The target was the toxin CcdB from Sphingomonadales: MAQFDVFRLDADTMVVDVQSDFHEGLRSRLTVPVQEVDVAGHRAKTRLNPIVVMNGQNFVVMTEWAASVPDGLLRQPVGSLADHRDVIIGAFDMLLTGF

The starting binder was a nanobody (both chains are numbered sequentially): QVQLVESGGGLVQAGGSLRLACIASGRTSSIKLMAWFRQAPGKEREFVAAIILPIGVKYYGESVKGRFTISRDNAKNTVYLQMNRLKPEDTAVYFCAAQVGLFLSIADPEEYDFWGQGTQVTVSS

Predicted starting complex, target first:
């Protein structure tokens, strides 16, 4: 598994692994839920909750709901948000510092 | 300052179903995450399922995925565990637990701030 891999945990739950690969020896990964945004765009993009694209679909990154999950729950990634690294890191900067 | 009370445990035959409930009281607005753990005699507590209450995001342990469903009723401060296709290895005391912190840890029991008394589930072969 690699940083920014996306996993489907069940029918309604997708998470992105935001933990640096430098820390791959830990028993857990820091993950953030991502939720599909409909085409109507009823949720405005913010720096804390950015909208990212994976496989042609829009997702909102629910940064403040980050959670540590055991490695064993993260199997067979369904995609990657590595192309959105700076936006996702910026969301954590906003969460932690307000900038 | 949060109290958790489990109910719904009992004896059931293999292949059967059971529904547990966990009712939270006290300062419940601070609860971010509620979970079920279980402990069989002589074993460590095992993560079963969790739900982030405000957004409904759910997590399952590998041994129960596809058989158990966690759900919530925020108006009643209640979380449910629907257990289907029960097996004798599901026999355990089931505990409800809650986290109130900003940063969540899904499956580590040491990170849960409040615990219920537990309810026994026994699955006969």
């Amino acid at each position: 598994m690699a940083q920014f891999d996306v996993f489907r945990l069940d029918a309604d739950t997708m998470v992105v692994d935001v933990q640096s690969d430098f820390h791959e020896g830990l028993r857990s990964r820091l993950t953030v839920p991502v939720q599909e945004v409909d085409v109507a765009g009823h949720r405005a993009k913010t720096r804390l909750n950015p909208i990212v694209v994976m496989n042609g679909q829009n997702f909102v990154v629910m940064t403040e709901w980050a959670a540590s999950v055991p490695d064993g729950l993260l199997r067979q990634p369904v995609g990657s948000l590595a192309d959105h690294r700076d936006v996702i890191i910026g969301a954590f900067d906003m969460l932690l510092t307000g900038f | 300052q949060v109290q958790l009370v489990e109910s719904g445990g009992g004896l059931v035959q293999a292949g059967g179903s059971l529904r547990l409930a966990c009712i939270a009281s006290g300062r419940t607005s601070s609860i971010k995450l509620m979970a079920w753990f279980r402990q069989a005699p002589g074993k460590e507590r095992e993560f079963v399922a969790a739900i982030i209450l405000p957004i409904g995001v759910k997590y399952y342990g590998e041994s129960v995925k596809g058989r158990f469903t966690i759900s919530r009723d925020n108006a009643k401060n209640t979380v449910y565990l629907q257990m289907n296709r029960l097996k004798p290895e599901d026999t355990a005391v089931y505990f409800c637990a809650a986290q109130v912190g900003l940063f969540l840890s899904i499956a580590d029991p040491e990170e849960y701030d409040f615990w219920g008394q537990g309810t026994q589930v026994t699955v006969s072969s």

All structures and binding effects described here came from computation, and none was measured in a laboratory.

## Round 1: Lys32Arg and Asp108Asn

Introducing Lys32Arg in CDR1 and Asp108Asn in CDR3 made the nanobody a better predicted binder. Lys32 had rested against target Trp65. Arginine kept that contact and added a hydrogen bond to the backbone of target Glu64, which suits its long reach and hydrogen-donating guanidinium group. Position 108 had no lasting target contact before or after. The new bond was a plausible source of the gain, although neither mutation was tested alone. Both entered the running best.

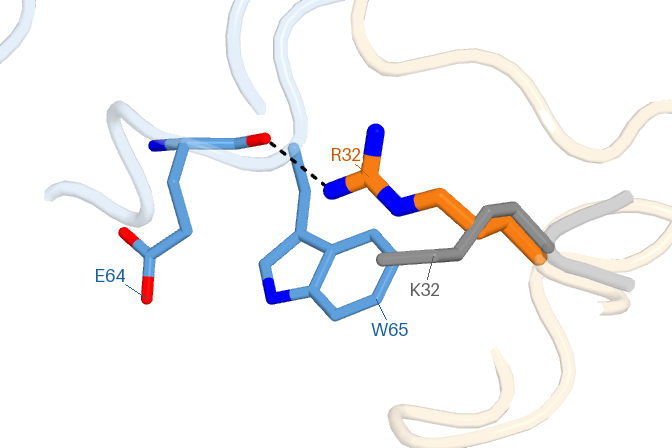
Lys32Arg beside target Glu64 and Trp65, with the old side chain in gray, the new one in orange and target residues in blue. Here and below, any dashes link polar atoms that lie close in one sampled model; the text counts only contacts that most of the models share.

## Round 2: Arg32Tyr and Tyr59His

Arg32Tyr, combined with Tyr59His in CDR2, was predicted to impair binding severely. No reliable complex emerged, so the new contacts were unknown. Tyrosine may have been unable to reproduce arginine's bond to target Glu64, while histidine offered a smaller, more polar ring where Tyr59 had lain against target Leu9 and Val69. Both were dropped.

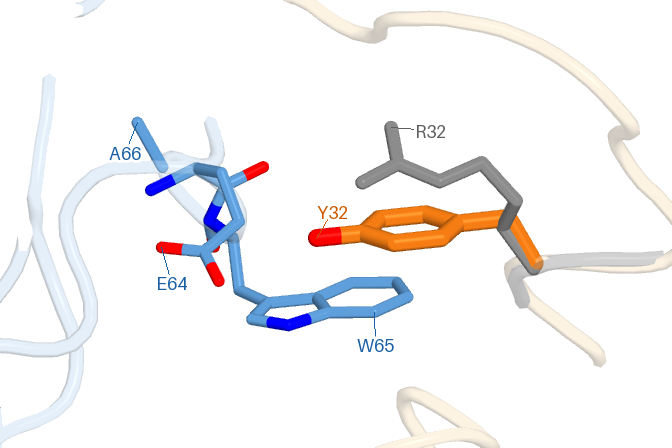
Arg32Tyr placed on the earlier design's pose, with target Glu64, Trp65 and Ala66.

## Round 3: Arg32Tyr and Leu104Ile

Pairing Arg32Tyr with Leu104Ile in CDR3 gave a much poorer predicted binder, again without a trustworthy pose. In the running best, Leu104 touched target Ala67 and formed a backbone-to-backbone hydrogen bond with target Ser68. Isoleucine branches closer to the main chain and might have crowded that arrangement. The tyrosine shared with round 2 was also suspect, and neither mutation was kept.

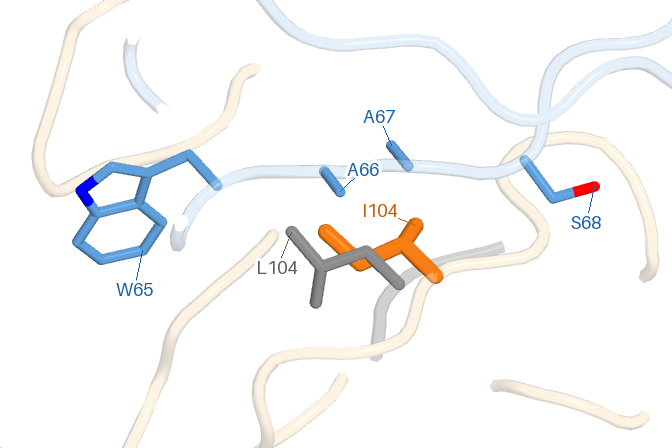
Leu104Ile placed on the earlier design's pose, with target Trp65, Ala66, Ala67 and Ser68.

## Round 4: Leu104Val and Glu111Asp

Two CDR3 mutations, Leu104Val and Glu111Asp, were together predicted to impair binding heavily. Valine preserved the contacts with target Ala67 and Ser68, and position 111 had no steady partner on the target in either form.

The differences lay elsewhere. Binder Phe103 picked up target Ala66 and Leu95, but binder Ile55 lost its packing on target Pro33 and its backbone hydrogen bond to target Gln35. The salt bridge from binder Glu62 to target Arg75 also disappeared. This suggested that altering CDR3 had shifted how the nanobody sat. The pair was discarded.

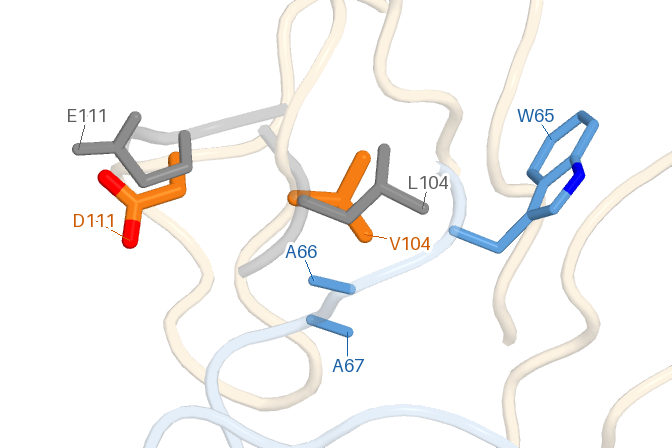
Leu104Val and Glu111Asp, shown with target Trp65, Ala66 and Ala67.

## Round 5: Ser105Asn

Ser105Asn in CDR3 left predicted binding essentially unchanged. Both side chains only grazed target Ser68, so exchanging one small polar group for another probably mattered little. The running best retained serine.

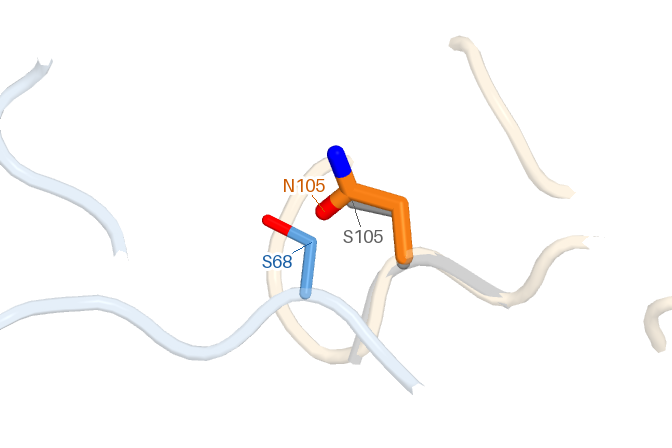
Ser105Asn next to target Ser68.

## Round 6: Pro54Lys

The CDR2 mutation Pro54Lys was predicted to improve binding. Lysine lay against target Trp65 as proline had, while the binder lost the Glu62 salt bridge to target Arg75 and the contact between its Ile106 and target Val69. These changes did not explain the gain. Possibly a flexible side chain fitted the indole ring better, or removing proline relaxed the loop. Lys54 joined the running best.

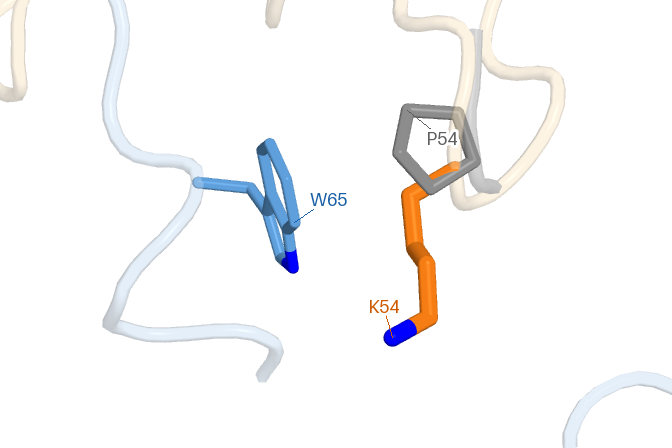
Pro54Lys next to target Trp65.

## Round 7: Arg32Leu and Leu104Ile

With Arg32Leu and Leu104Ile, the nanobody was a far poorer predicted binder. Leu32 still touched target Trp65, but its hydrocarbon side chain could not donate the hydrogen bond to target Glu64. Ile104 kept the contacts with target Ala67 and Ser68 and also reached Trp65. Binder Ile55 lost target Met62, while binder Glu62 regained its salt bridge to target Arg75. The added contacts evidently did not compensate, and the running best stood.

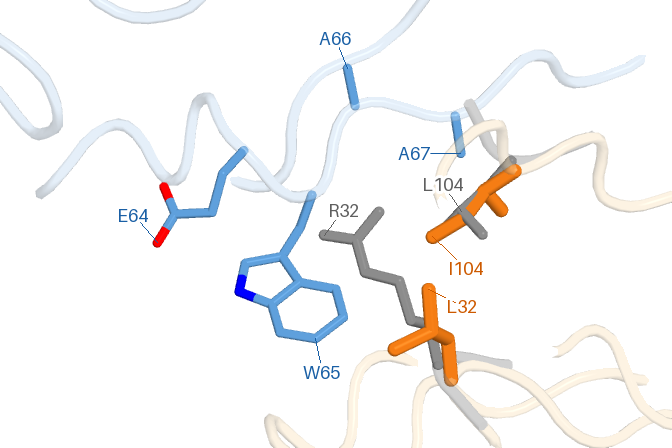
Leu104Ile and Arg32Leu, shown with target Glu64, Trp65, Ala66 and Ala67.

## Round 8: Ile55Arg and Leu102Ala

Ile55Arg in CDR2 and Leu102Ala in CDR3 produced a much poorer predicted binder that could not be placed reliably on the target. Ile55 had nestled against target Pro33, Met62 and Trp65, a nonpolar patch likely to be inhospitable to a long, charged arginine. Leu102 had only brushed target Glu64 and Ala66. That made position 55 the likelier cause, though the pair could not establish it. Neither was carried forward.

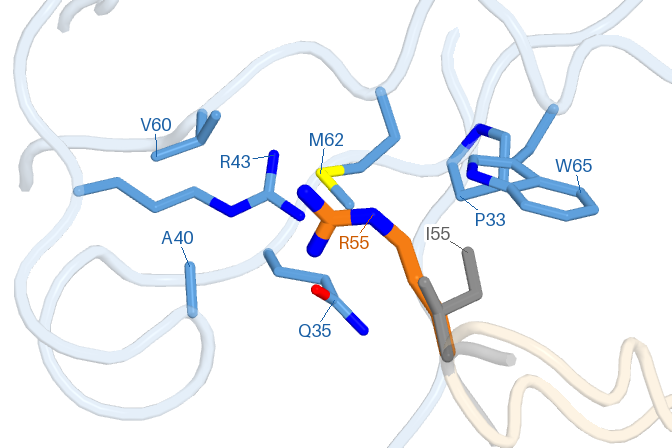
Ile55Arg placed on the earlier design's pose, with target residues including Pro33, Gln35, Met62 and Trp65.

## Round 9: Tyr59Asn

On its own, Tyr59Asn was predicted to impair binding severely, and it yielded no dependable pose. Asparagine is short and polar, so it probably could not cover target Leu9 and Val69 as the tyrosine ring had. Tyr59 stayed.

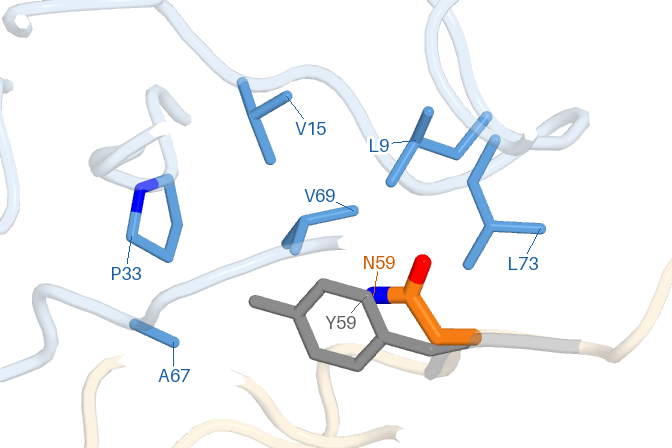
Tyr59Asn placed on the earlier design's pose, with target residues including Leu9, Val15 and Val69.

## Round 10: Tyr59Phe and Leu102Lys

The combination of Tyr59Phe and Leu102Lys was a far poorer predicted binder, with no credible placement on the target. Phenylalanine retained the ring that had met target Leu9 and Val69 and lacked only the hydroxyl. Either that hydroxyl mattered in a way the contacts did not reveal, or lysine was disruptive at position 102, perhaps because leucine had supported the loop. Both were rejected.

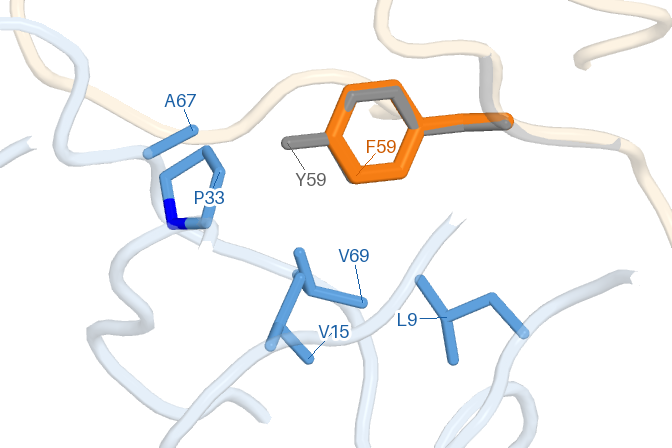
Tyr59Phe placed on the earlier design's pose, with target residues including Leu9, Val15 and Val69.

## Round 11: Leu104Ile

Tested alone, Leu104Ile was predicted to impair binding, clearly but not drastically. The contacts with target Ala67 and Ser68 survived, yet binder Ile55 came away from target Pro33, as it had in the variant containing Val104. Both isoleucine and valine branch at the beta carbon, and bulk so near the backbone may have nudged the nanobody out of position. The milder loss here suggested that the position 32 mutations had added to the damage in rounds 3 and 7. Leucine was retained.

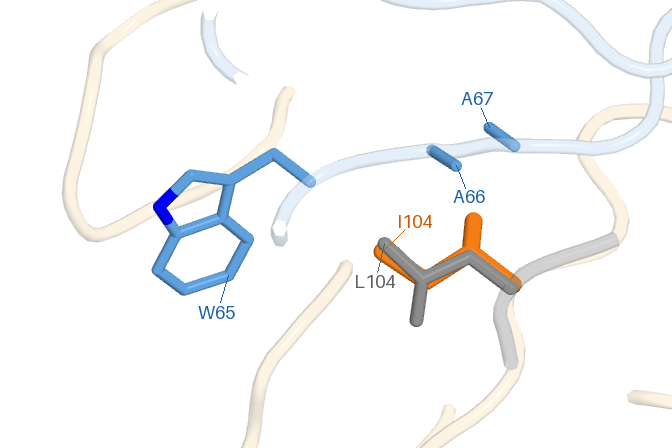
Leu104Ile beside target Trp65, Ala66 and Ala67.

## Round 12: Leu104Ile and Ile106Lys

Leu104Ile together with Ile106Lys in CDR3 gave a much poorer predicted binder, and its pose was too uncertain to interpret. Like Leu104, Ile106 had touched target Ala67 and paired its backbone with target Ser68. The loss exceeded that from Leu104Ile alone, suggesting that a charge fitted badly along this largely nonpolar stretch of target strand. The running best was unchanged.

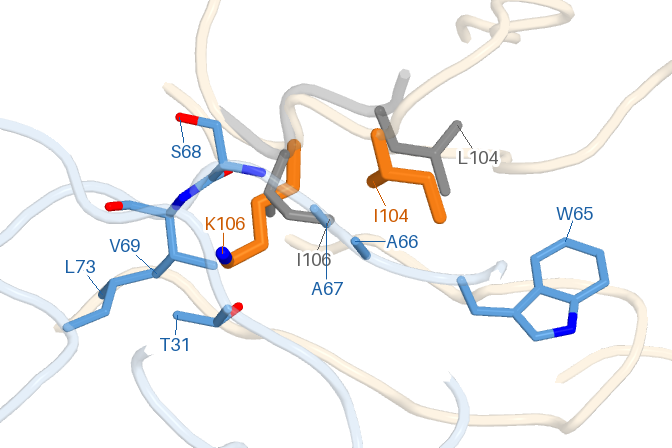
Leu104Ile and Ile106Lys placed on the earlier design's pose, with target residues including Ala67, Ser68 and Val69.

## Round 13: Val57Leu and Leu104Ile

Val57Leu in CDR2, alongside Leu104Ile, was predicted to impair binding sharply. Leu57 kept valine's contact with target Pro33 and extended to target Thr13, and Ile104 held the usual contacts with target Ala67 and Ser68. However, binder Ile55 lost its backbone hydrogen bond to target Gln35. Since Leu104Ile alone had cost less, the extra bulk at 57 may have pushed CDR2 away from the target. Neither mutation was adopted.

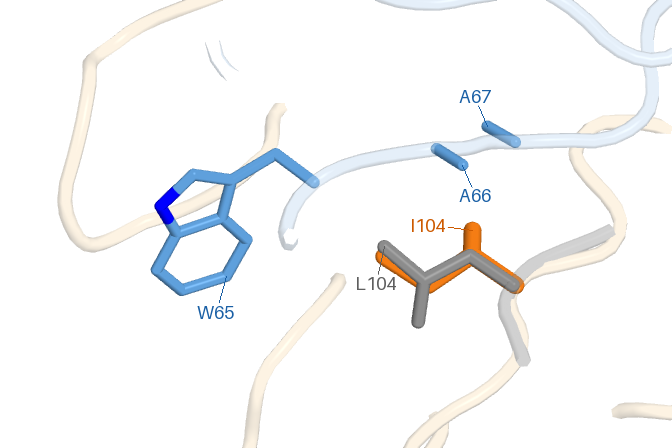
Leu104Ile in this variant, with target Trp65, Ala66 and Ala67.

## Round 14: Arg32Phe

Arg32Phe by itself made a far poorer predicted binder, for which no convincing complex was found. A phenyl ring could in principle pack on target Trp65, but it could not bond to the backbone of target Glu64. The starting lysine had managed without that bond too, so flexibility or positive charge probably also counted. That reading fitted the variants carrying tyrosine and leucine here. Arg32 remained.

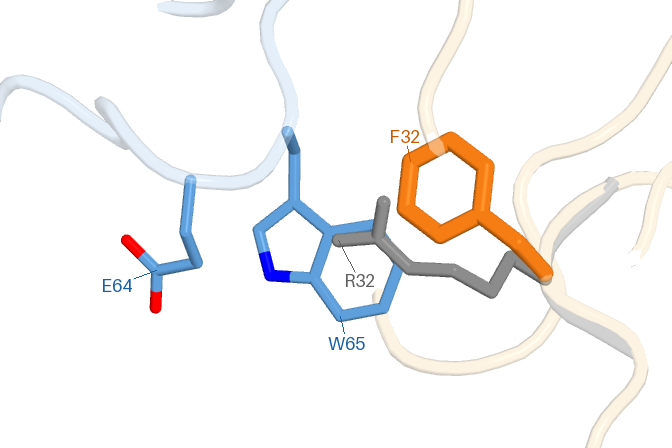
Arg32Phe placed on the earlier design's pose, with target Glu64 and Trp65.

## Round 15: Lys54Gln and Val57Ala

Lys54Gln and Val57Ala, both in CDR2, were jointly predicted to improve binding. Gln54 still lay on target Trp65, and Ala57 still touched target Pro33. Binder Lys58 gained a salt bridge to target Asp12, and binder Ile106 recovered its contact with target Val69. A smaller residue at 57 may have let the loop settle closer, consistent with the leucine result, but its effect could not be separated from glutamine's. Both became part of the running best.

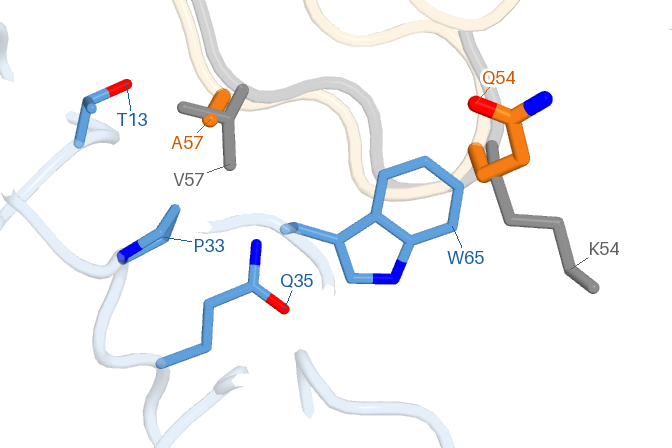
Val57Ala and Lys54Gln, shown with target Thr13, Pro33, Gln35 and Trp65.

## Round 16: Ile55Ser

Ile55Ser was predicted to impair binding greatly. Serine kept the backbone hydrogen bond to target Gln35 but lost the packing against target Pro33, Met62 and Trp65. The bond alone was apparently insufficient without a hydrophobic side chain filling that patch, which also fitted the arginine variant. Isoleucine stayed.

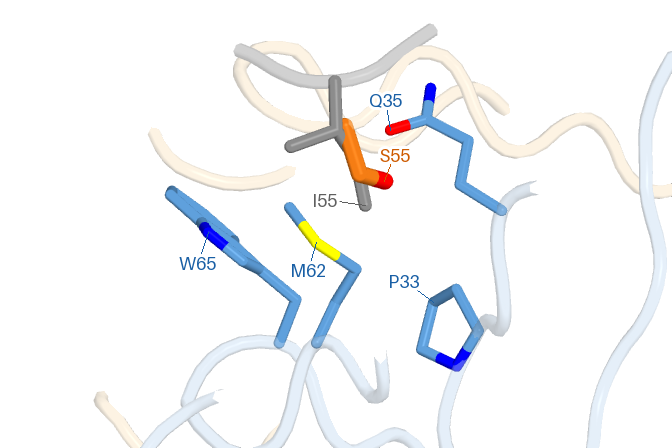
Ile55Ser among target Pro33, Gln35, Met62 and Trp65.

## The overall best and what the target favored

The round 15 design finished on top, carrying Lys32Arg, Pro54Gln, Val57Ala and Asp108Asn relative to the start. It was a far better predicted binder than the starting nanobody, with a confidently modelled interface.

Its sequence was: QVQLVESGGGLVQAGGSLRLACIASGRTSSIRLMAWFRQAPGKEREFVAAIILQIGAKYYGESVKGRFTISRDNAKNTVYLQMNRLKPEDTAVYFCAAQVGLFLSIANPEEYDFWGQGTQVTVSS

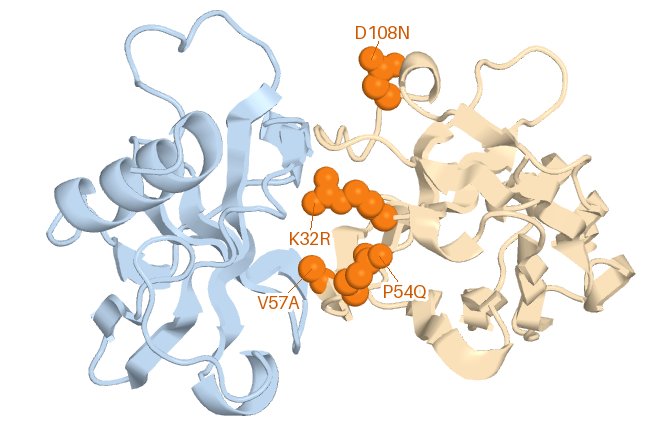
The final complex, with the target in pale blue, the binder in pale orange and the side chains that differ from the start as orange spheres.

The predictions favored a binder that surrounded target Trp65 with Arg32, Ile52, Gln54 and Ile55. Position 32 did best with a long, positive side chain able to reach the backbone of target Glu64, and position 54 with a flexible polar one. Position 55 called for hydrophobic bulk against target Pro33 and Met62. Further along CDR2, the preferred arrangement had a small residue at 57, Lys58 paired with target Asp12, and Tyr59 over target Leu9 and Val69. In CDR3, the nonpolar Leu104 and Ile106 lay on target Ala67 while their backbones bonded to target Ser68.

The predictions argued against aromatic or purely hydrophobic residues at 32, polar or charged ones at 55, and replacing Tyr59. They also disfavored beta branching at 104 and, on evidence from paired mutations only, extra bulk at 57 or lysine at 106. The salt bridge to target Arg75 appeared dispensable, whereas every variant seen to loosen the hold of binder Ile55 was a poorer predicted binder.